# Fitting a nanobody to a peroxiredoxin

A tyrosine sits in the turn between two strands of this gammaproteobacterial peroxiredoxin, with a leucine beside it and lysines on either flank. That greasy tip in positively charged surroundings is where our nanobody is modelled to sit.

Target sequence: AKQSEKGLILYFYPKDNTSGCSVQAQDFSQHLTQLQQLGYQVIGVSRDSIKSHEKFIANQQINFALVSDTDEQLCQYFGIIAEKKLYGKVSLGVVRSTLIFDNAGKLVYEMRNVRAKGHMDKLLAILPTL

Starting nanobody: QVQLVESGGGLVQAGGSLRLSCAASGLTIGLYVMGWFRQAPGKEREFVAAINDDGDLFYADSVKGRFTISRDNSKNTQYLQMNSLKPEDTAVYYCAASREREPDSPGDFEYWGQGTQVTVSS

Predicted structure:
Amino acid sequence: AKQSEKGLILYFYPKDNTSGCSVQAQDFSQHLTQLQQLGYQVIGVSRDSIKSHEKFIANQQINFALVSDTDEQLCQYFGIIAEKKLYGKVSLGVVRSTLIFDNAGKLVYEMRNVRAKGHMDKLLAILPTL
Amino acid sequence: QVQLVESGGGLVQAGGSLRLSCAASGLTIGLYVMGWFRQAPGKEREFVAAINDDGDLFYADSVKGRFTISRDNSKNTQYLQMNSLKPEDTAVYYCAASREREPDSPGDFEYWGQGTQVTVSS
């Protein structure tokens, strides 16, 4: 079996086929080779169904894996579901987050409540320091 | 140049429904916090609903359960479905867009439409 990974990038996003989520998926796809050269696999997670993910992968030509977290087990475990506020009003939802694990499965860095735009630049800046 | 154009307003009987549209050009609505505001004569402009770039939905208490905000990114258009309308809903309705993640005042919205009149008769 092939082995030589530094770790895993696990990113959580709110919903397939939205503008922000599509931008983020395209950024990861366009930089996948660079991330793999840094030693990382990429997995995206959302609460969408497997069928929705298949359509999203086809629509955006995503070249990495997506995990269907329809029962929210991963989102709950990592504290991804949180209250979001705007004008003093509350909505409960997935907070766009990227978690970085080492090859022993230990969480070594986290970026929570991120914007899709500009996220890849920030991620690429931090990965070499880990 | 950014332009927001509202449509779908009109006169409706109490208990009725209307669907407002806001067509955008010069920006991609899915990357902004998109909002609906309203202003009745003699009153300050008030928040009605918003959808942020993550797709989270926010509503003023007075409209929650009756109004539904949505968007269609392929048409670069947001909508406000207004059901169970009351005379108190009578106002000019405005579409607005903000780059801020959590806008908290009208000044946090950079772009505004010209508004569409909604009149609910009793």

Every structure and binding effect here is computed, with nothing measured. Numbering runs sequentially along each chain and follows no antibody scheme. Each round makes two substitutions in the incumbent, the best nanobody so far.

## CDR3, between the target's Tyr87 and Arg115

Round 1 changes Arg99 to Gln and Ser105 to Phe. Arg99 grazes the target's Arg115, while Ser105 makes a backbone hydrogen bond to its Tyr87. The likely effect is that binding gets weaker. No reliable pose emerges, so contacts cannot say which substitution is responsible.

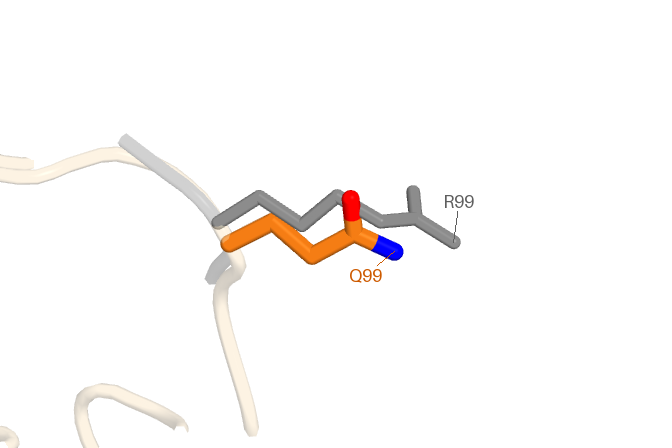
Arg99 to Gln, with the old side chain gray and the new one orange; target residues, blue in other close-ups, are too distant to appear. Each close-up shows one of several predicted models, with close polar atoms joined by dashes; the text goes by what most predictions agree on, which may be fewer bonds.

Round 2 changes Arg101 to Leu and Asp104 to Tyr. Arg101 rests against the target's Arg115 despite their like charges, and Asp104 skims its Tyr87 and Gly88. In the prediction, this mutant looks like a step backward. It cannot be placed with confidence, so any benefit from easing the repulsion seems to be outweighed.

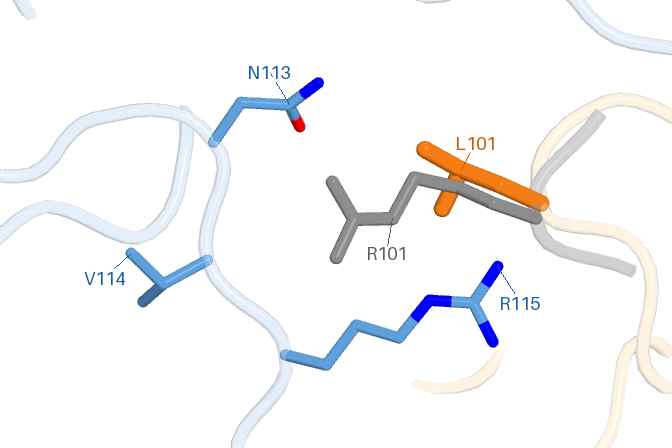
Arg101 to Leu, beside the target's Asn113, Val114 and Arg115.

Round 3 changes Glu100 to Ile and Arg101 to Pro. Glu100 has no lasting target contact, whereas Arg101 leans on the target's Arg115. Predicted binding is essentially unaffected, and the incumbent stays. Ile100 finds no steady partner either, and Pro101 only brushes the target's Leu86 and Arg115. Lost packing and relieved repulsion may cancel.

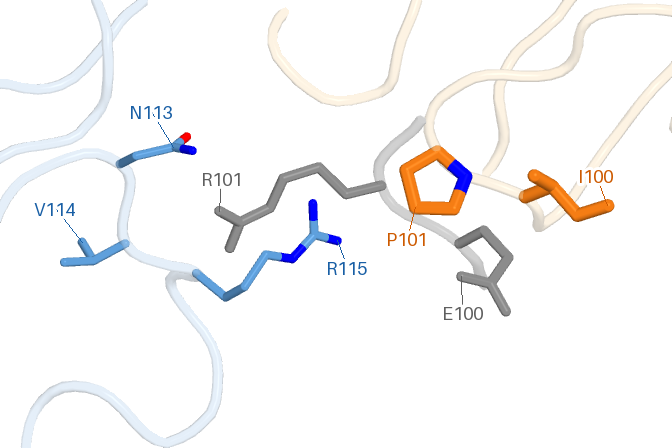
Arg101 to Pro and Glu100 to Ile, with the target's Asn113, Val114 and Arg115.

## CDR2 and CDR3 around the target's strands

Round 4 changes Asp56 to Trp and Arg101 to Tyr. Asp56, in CDR2, forms a salt bridge with the target's Lys84, and Arg101 meets its Arg115. The expected effect is weaker binding. There is no dependable pose to inspect, though two bulky rings may be hard to accommodate.

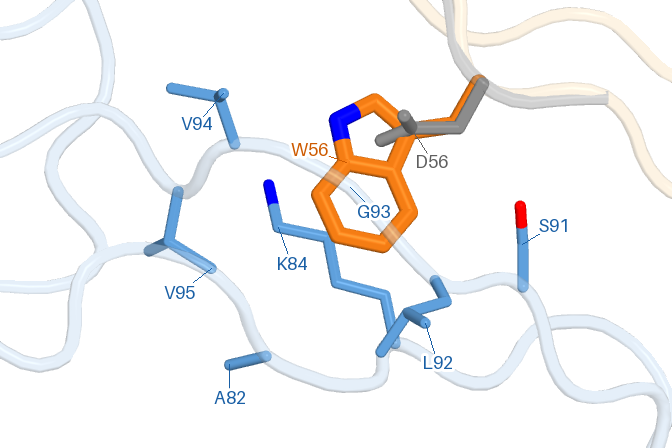
Asp56 to Trp, near target residues including Lys84, Ser91 and Gly93.

Round 5 changes Phe58 to Gln and Glu102 to Trp. CDR2's Phe58 lies across both target strands, from Lys84 to Leu86 and Lys89 to Ser91, while Glu102 just reaches the target's Lys85. The modelled mutant looks like a setback. Its placement is uncertain, but glutamine plausibly covers the strands less well than a flat ring.

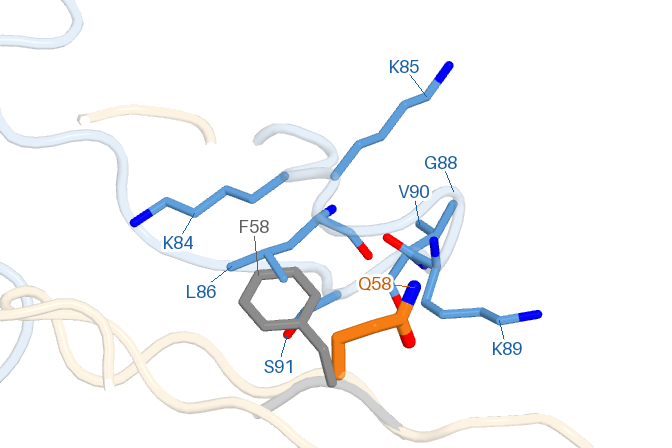
Phe58 to Gln, overlaid on the incumbent's pose, with target residues including Lys85, Leu86 and Lys89.

Round 6 changes Phe58 to Lys and Asp104 to Leu, replacing that same ring and a light contact with the target's turn. Computed binding is worse, with no trustworthy pose. Lysine would give up the aromatic surface and bring positive charge among the target's lysines, although Leu104 may share the blame.

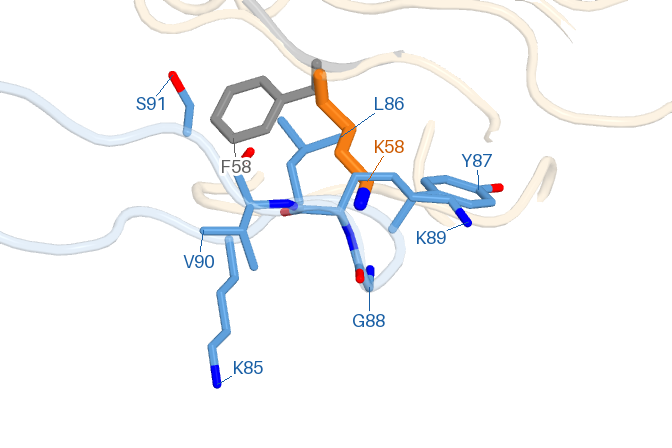
Phe58 to Lys, overlaid on the incumbent's pose, with the target's Lys85 through Ser91.

Round 7 changes Asp54 to Tyr and Asp56 to Asn. Both acids pair with the target's Lys84, and Asp54 also bridges to its Arg96 and touches its Pro14. Binding is predicted to weaken. Without a settled pose, the loss of charge cannot be separated from the fit of the replacements.

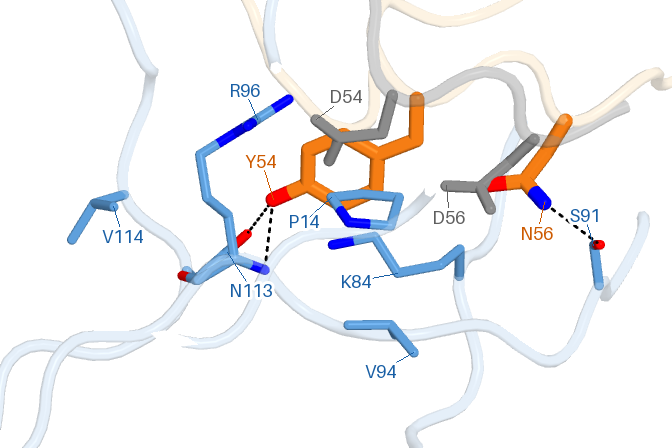
Asp54 to Tyr and Asp56 to Asn, with target residues including Pro14, Lys84 and Arg96.

Round 8 changes Arg99 to Glu and Ser105 to Asn, revisiting CDR3's glancing contact with the target's Arg115 and its backbone bond to Tyr87. This mutant also looks like a step backward in the computation. An acid near an arginine sounds attractive, but no convincing pose emerges to explain the result.

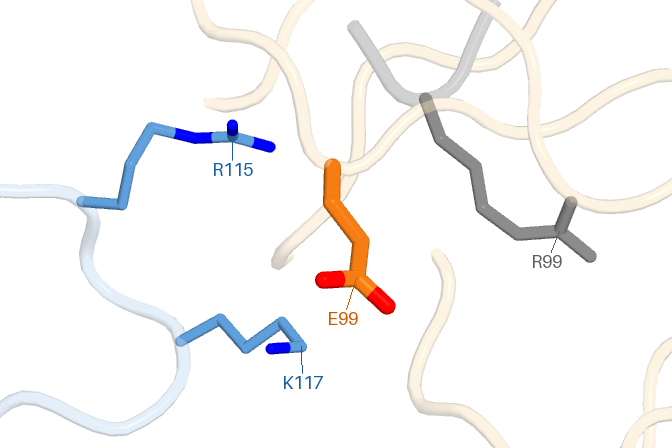
Arg99 to Glu, with the target's Arg115 and Lys117.

Round 9 changes Asp53 to Arg and Ser105 to Pro. Asp53 lightly touches the target's Arg96, and Ser105 bonds to its Tyr87. Predicted binding is worse, so the starting nanobody remains the incumbent. The pose is unresolved, but Arg53 could repel the target's arginine, and proline restricts the backbone and removes its amide hydrogen.

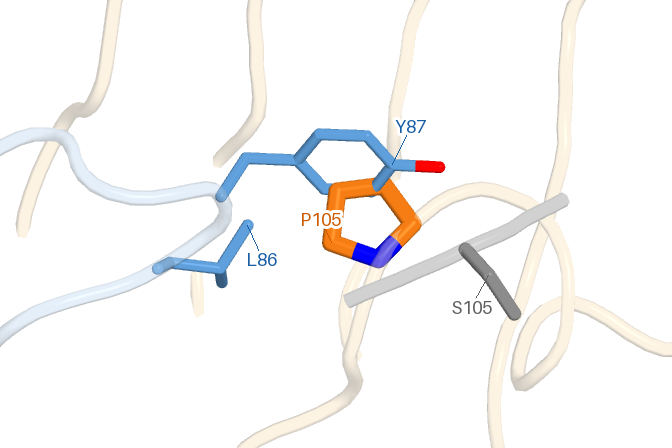
Ser105 to Pro, overlaid on the incumbent's pose, with the target's Leu86 and Tyr87.

## Around the target's Ser19, Lys84 and Arg96

Round 10 changes Thr28 to Asp and Asp56 to Leu. Thr28, in CDR1, grazes the target's Ser19, and Asp56 holds its salt bridge to the target's Lys84. The predicted effect is stronger binding, and both substitutions carry forward.

Asp28 now hydrogen bonds to Ser19, while Leu56 lies against the target's Lys84, Ser91 and Gly93. Elsewhere, the binder's Val33 loses contact with the target's Leu86, and the binder's Arg101 comes close to the like-charged Lys84. The new bond, the broader packing or both may outweigh those costs.

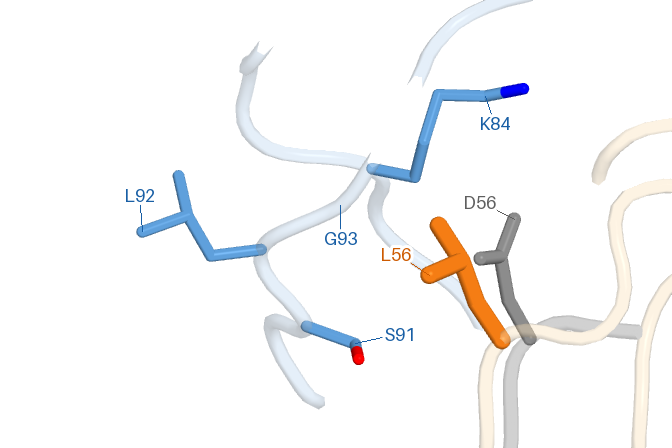
Asp56 to Leu, with the target's Lys84, Ser91, Leu92 and Gly93.

Round 11 changes Asp54 to Leu and Ser105 to Arg. Asp54 touches the target's Pro14 and pairs with its Lys84 and Arg96, while Ser105 bonds to its Tyr87. The modelled mutant looks like an improvement and becomes the incumbent.

Leu54 nestles against the same partners, and Arg105 keeps the backbone bond. The binder's Arg101 also no longer sits close to the target's Lys84. Lysine and arginine have long hydrocarbon stems, which may make leucine a good neighbour, though neither substitution is tested alone.

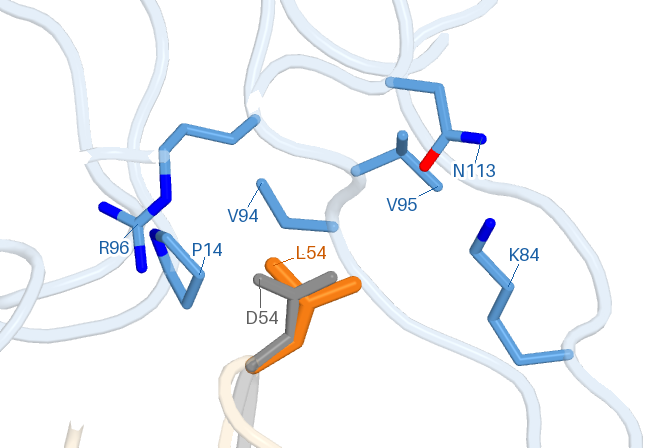
Asp54 to Leu, among target residues including Pro14, Lys84 and Arg96.

Round 12 changes Asn52 to Asp and Phe58 to Tyr, both in CDR2. Asn52 brushes the target's Lys84, and Phe58 spans the strands. With this pair, predicted binding is better, and both are kept.

Asp52 only skims the target's Leu86, while Tyr58 covers its Lys85, Leu86, Lys89 and Ser91 but no longer Lys84. These contacts do not explain the gain. Added negative charge near a basic surface is one possibility.

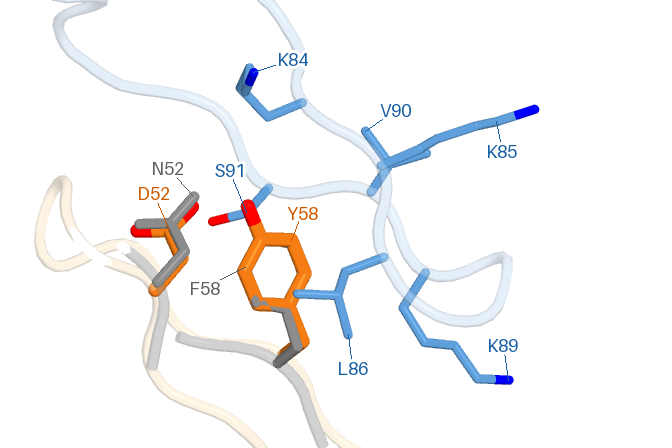
Phe58 to Tyr and Asn52 to Asp, with target residues including Lys84, Leu86 and Ser91.

## The turn and the neighbouring loops

Round 13 changes Leu54 to Ile and Phe109 to Trp. Leu54 sits against the target's Pro14 and Arg96, and CDR3's Phe109 against its Tyr87. Binding is expected to get much weaker.

Trp109 keeps its contact and adds a hydrogen bond to Tyr87, but Ile54 loses Arg96. Also gone are the hydrogen bonds from the binder's Leu57 and Arg101 to the target's Ser91 and Asn113, respectively, and Glu102's salt bridge to the target's Lys84. The new shapes may shift the whole interface.

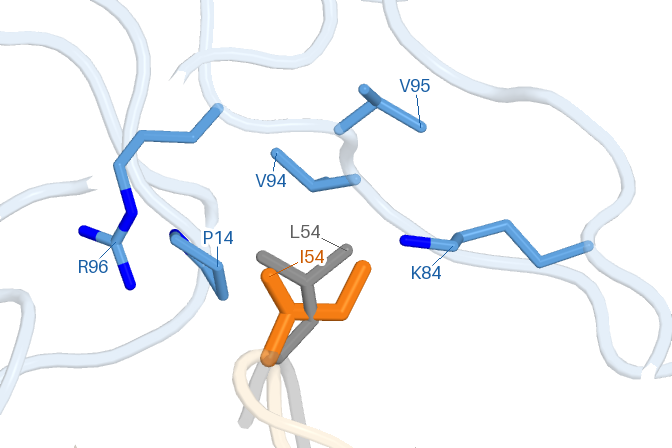
Leu54 to Ile, with target residues including Pro14, Lys84 and Arg96.

Round 14 changes Tyr58 to Ala and Phe109 to Leu. The old rings cover the target's strands and its Tyr87, respectively. In the prediction, this mutant looks like a large step backward. It has no reliable pose, plausibly because too much aromatic packing disappears at once.

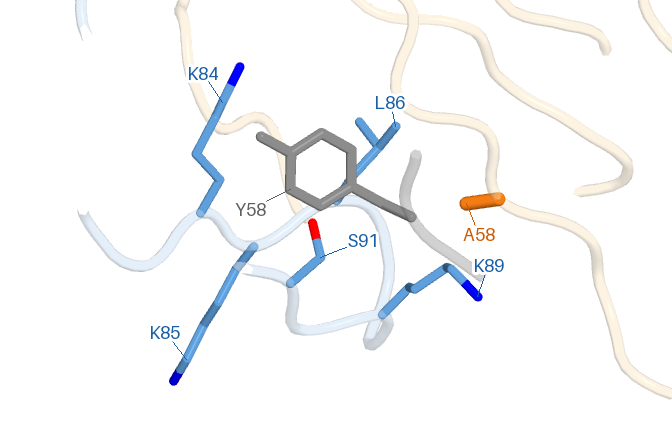
Tyr58 to Ala, with the target's Lys84, Lys85, Leu86, Lys89 and Ser91.

Round 15 changes Leu31 to Asn and Arg101 to His. CDR1's Leu31 touches the target's Ser19. Despite nearby positive charges, Arg101 by now hydrogen bonds to the target's Asn113 and the backbone of Asn113 and Val114, and rests on Arg115. Computed binding is far worse. The pose is uncertain, but histidine may be too short for those bonds, and asparagine may replace leucine's packing poorly.

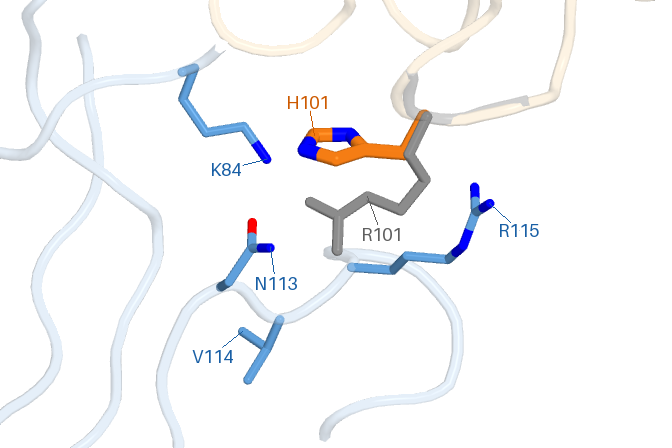
Arg101 to His, overlaid on the incumbent's pose, with the target's Lys84, Asn113, Val114 and Arg115.

Round 16 changes Leu54 to Ile and Glu100 to Tyr. Leu54 contacts the target's Pro14 and Arg96, while Glu100 grazes its Arg115. The predicted effect is much weaker binding, and the incumbent stands. Tyr100 remains peripheral, and Ile54 again loses Arg96. That repetition casts suspicion on isoleucine, which branches closer to the backbone, though it never appears alone.

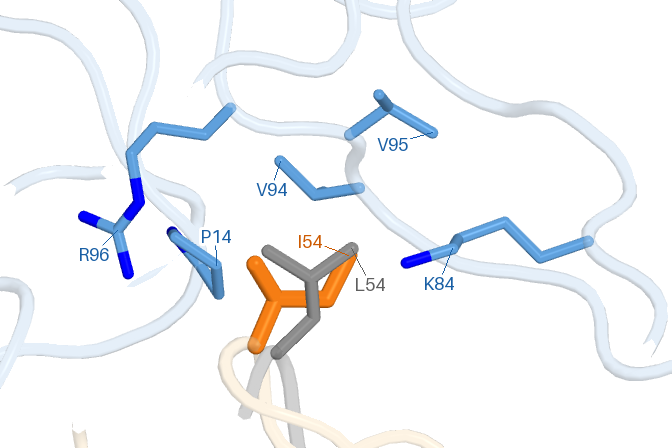
Leu54 to Ile, beside the target's Pro14, Lys84, Val94, Val95 and Arg96.

## What this surface wants

The best design comes from round 12 and carries Asp28, Asp52, Leu54, Leu56, Tyr58 and Arg105. It is predicted to bind far better than the start, with moderate confidence in the modelled interface.

Final nanobody: QVQLVESGGGLVQAGGSLRLSCAASGLDIGLYVMGWFRQAPGKEREFVAAIDDLGLLYYADSVKGRFTISRDNSKNTQYLQMNSLKPEDTAVYYCAASREREPDRPGDFEYWGQGTQVTVSS

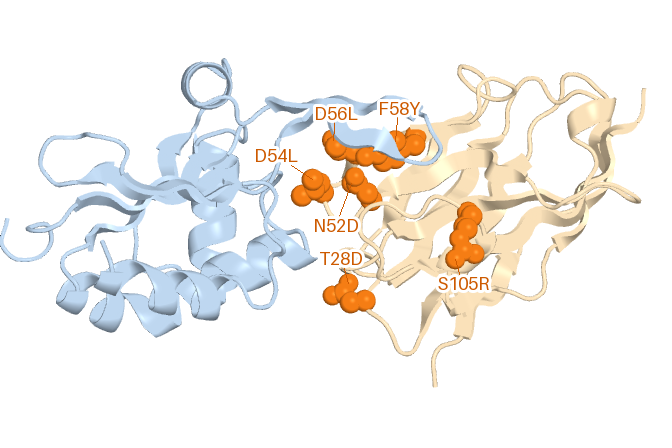
The final complex, with the target pale blue, the binder pale orange and side chains that differ from the start as orange spheres.

The predictions favor a hydrophobic cradle for the target's Leu86 and Tyr87, here built from the binder's Val33, Phe37, Phe47, Ala50, Pro103 and Phe109, with an aromatic ring at 58 across the strands. They also favor designs with leucines at 54 and 56, even though these replace salt bridges.

Polar contacts complete the modelled interface. The binder's Asp28 meets the target's Ser19, its Asp61 and Glu102 pair with target lysines, its Arg101 reaches the target's Asn113, and positions 57, 99 and 105 bond through their backbones.

Because every substitution comes paired, the cautions are provisional. The predictions argue against removing the ring at 58, putting isoleucine at 54, resizing Phe109, or shortening Arg101 once its hydrogen bonds have formed.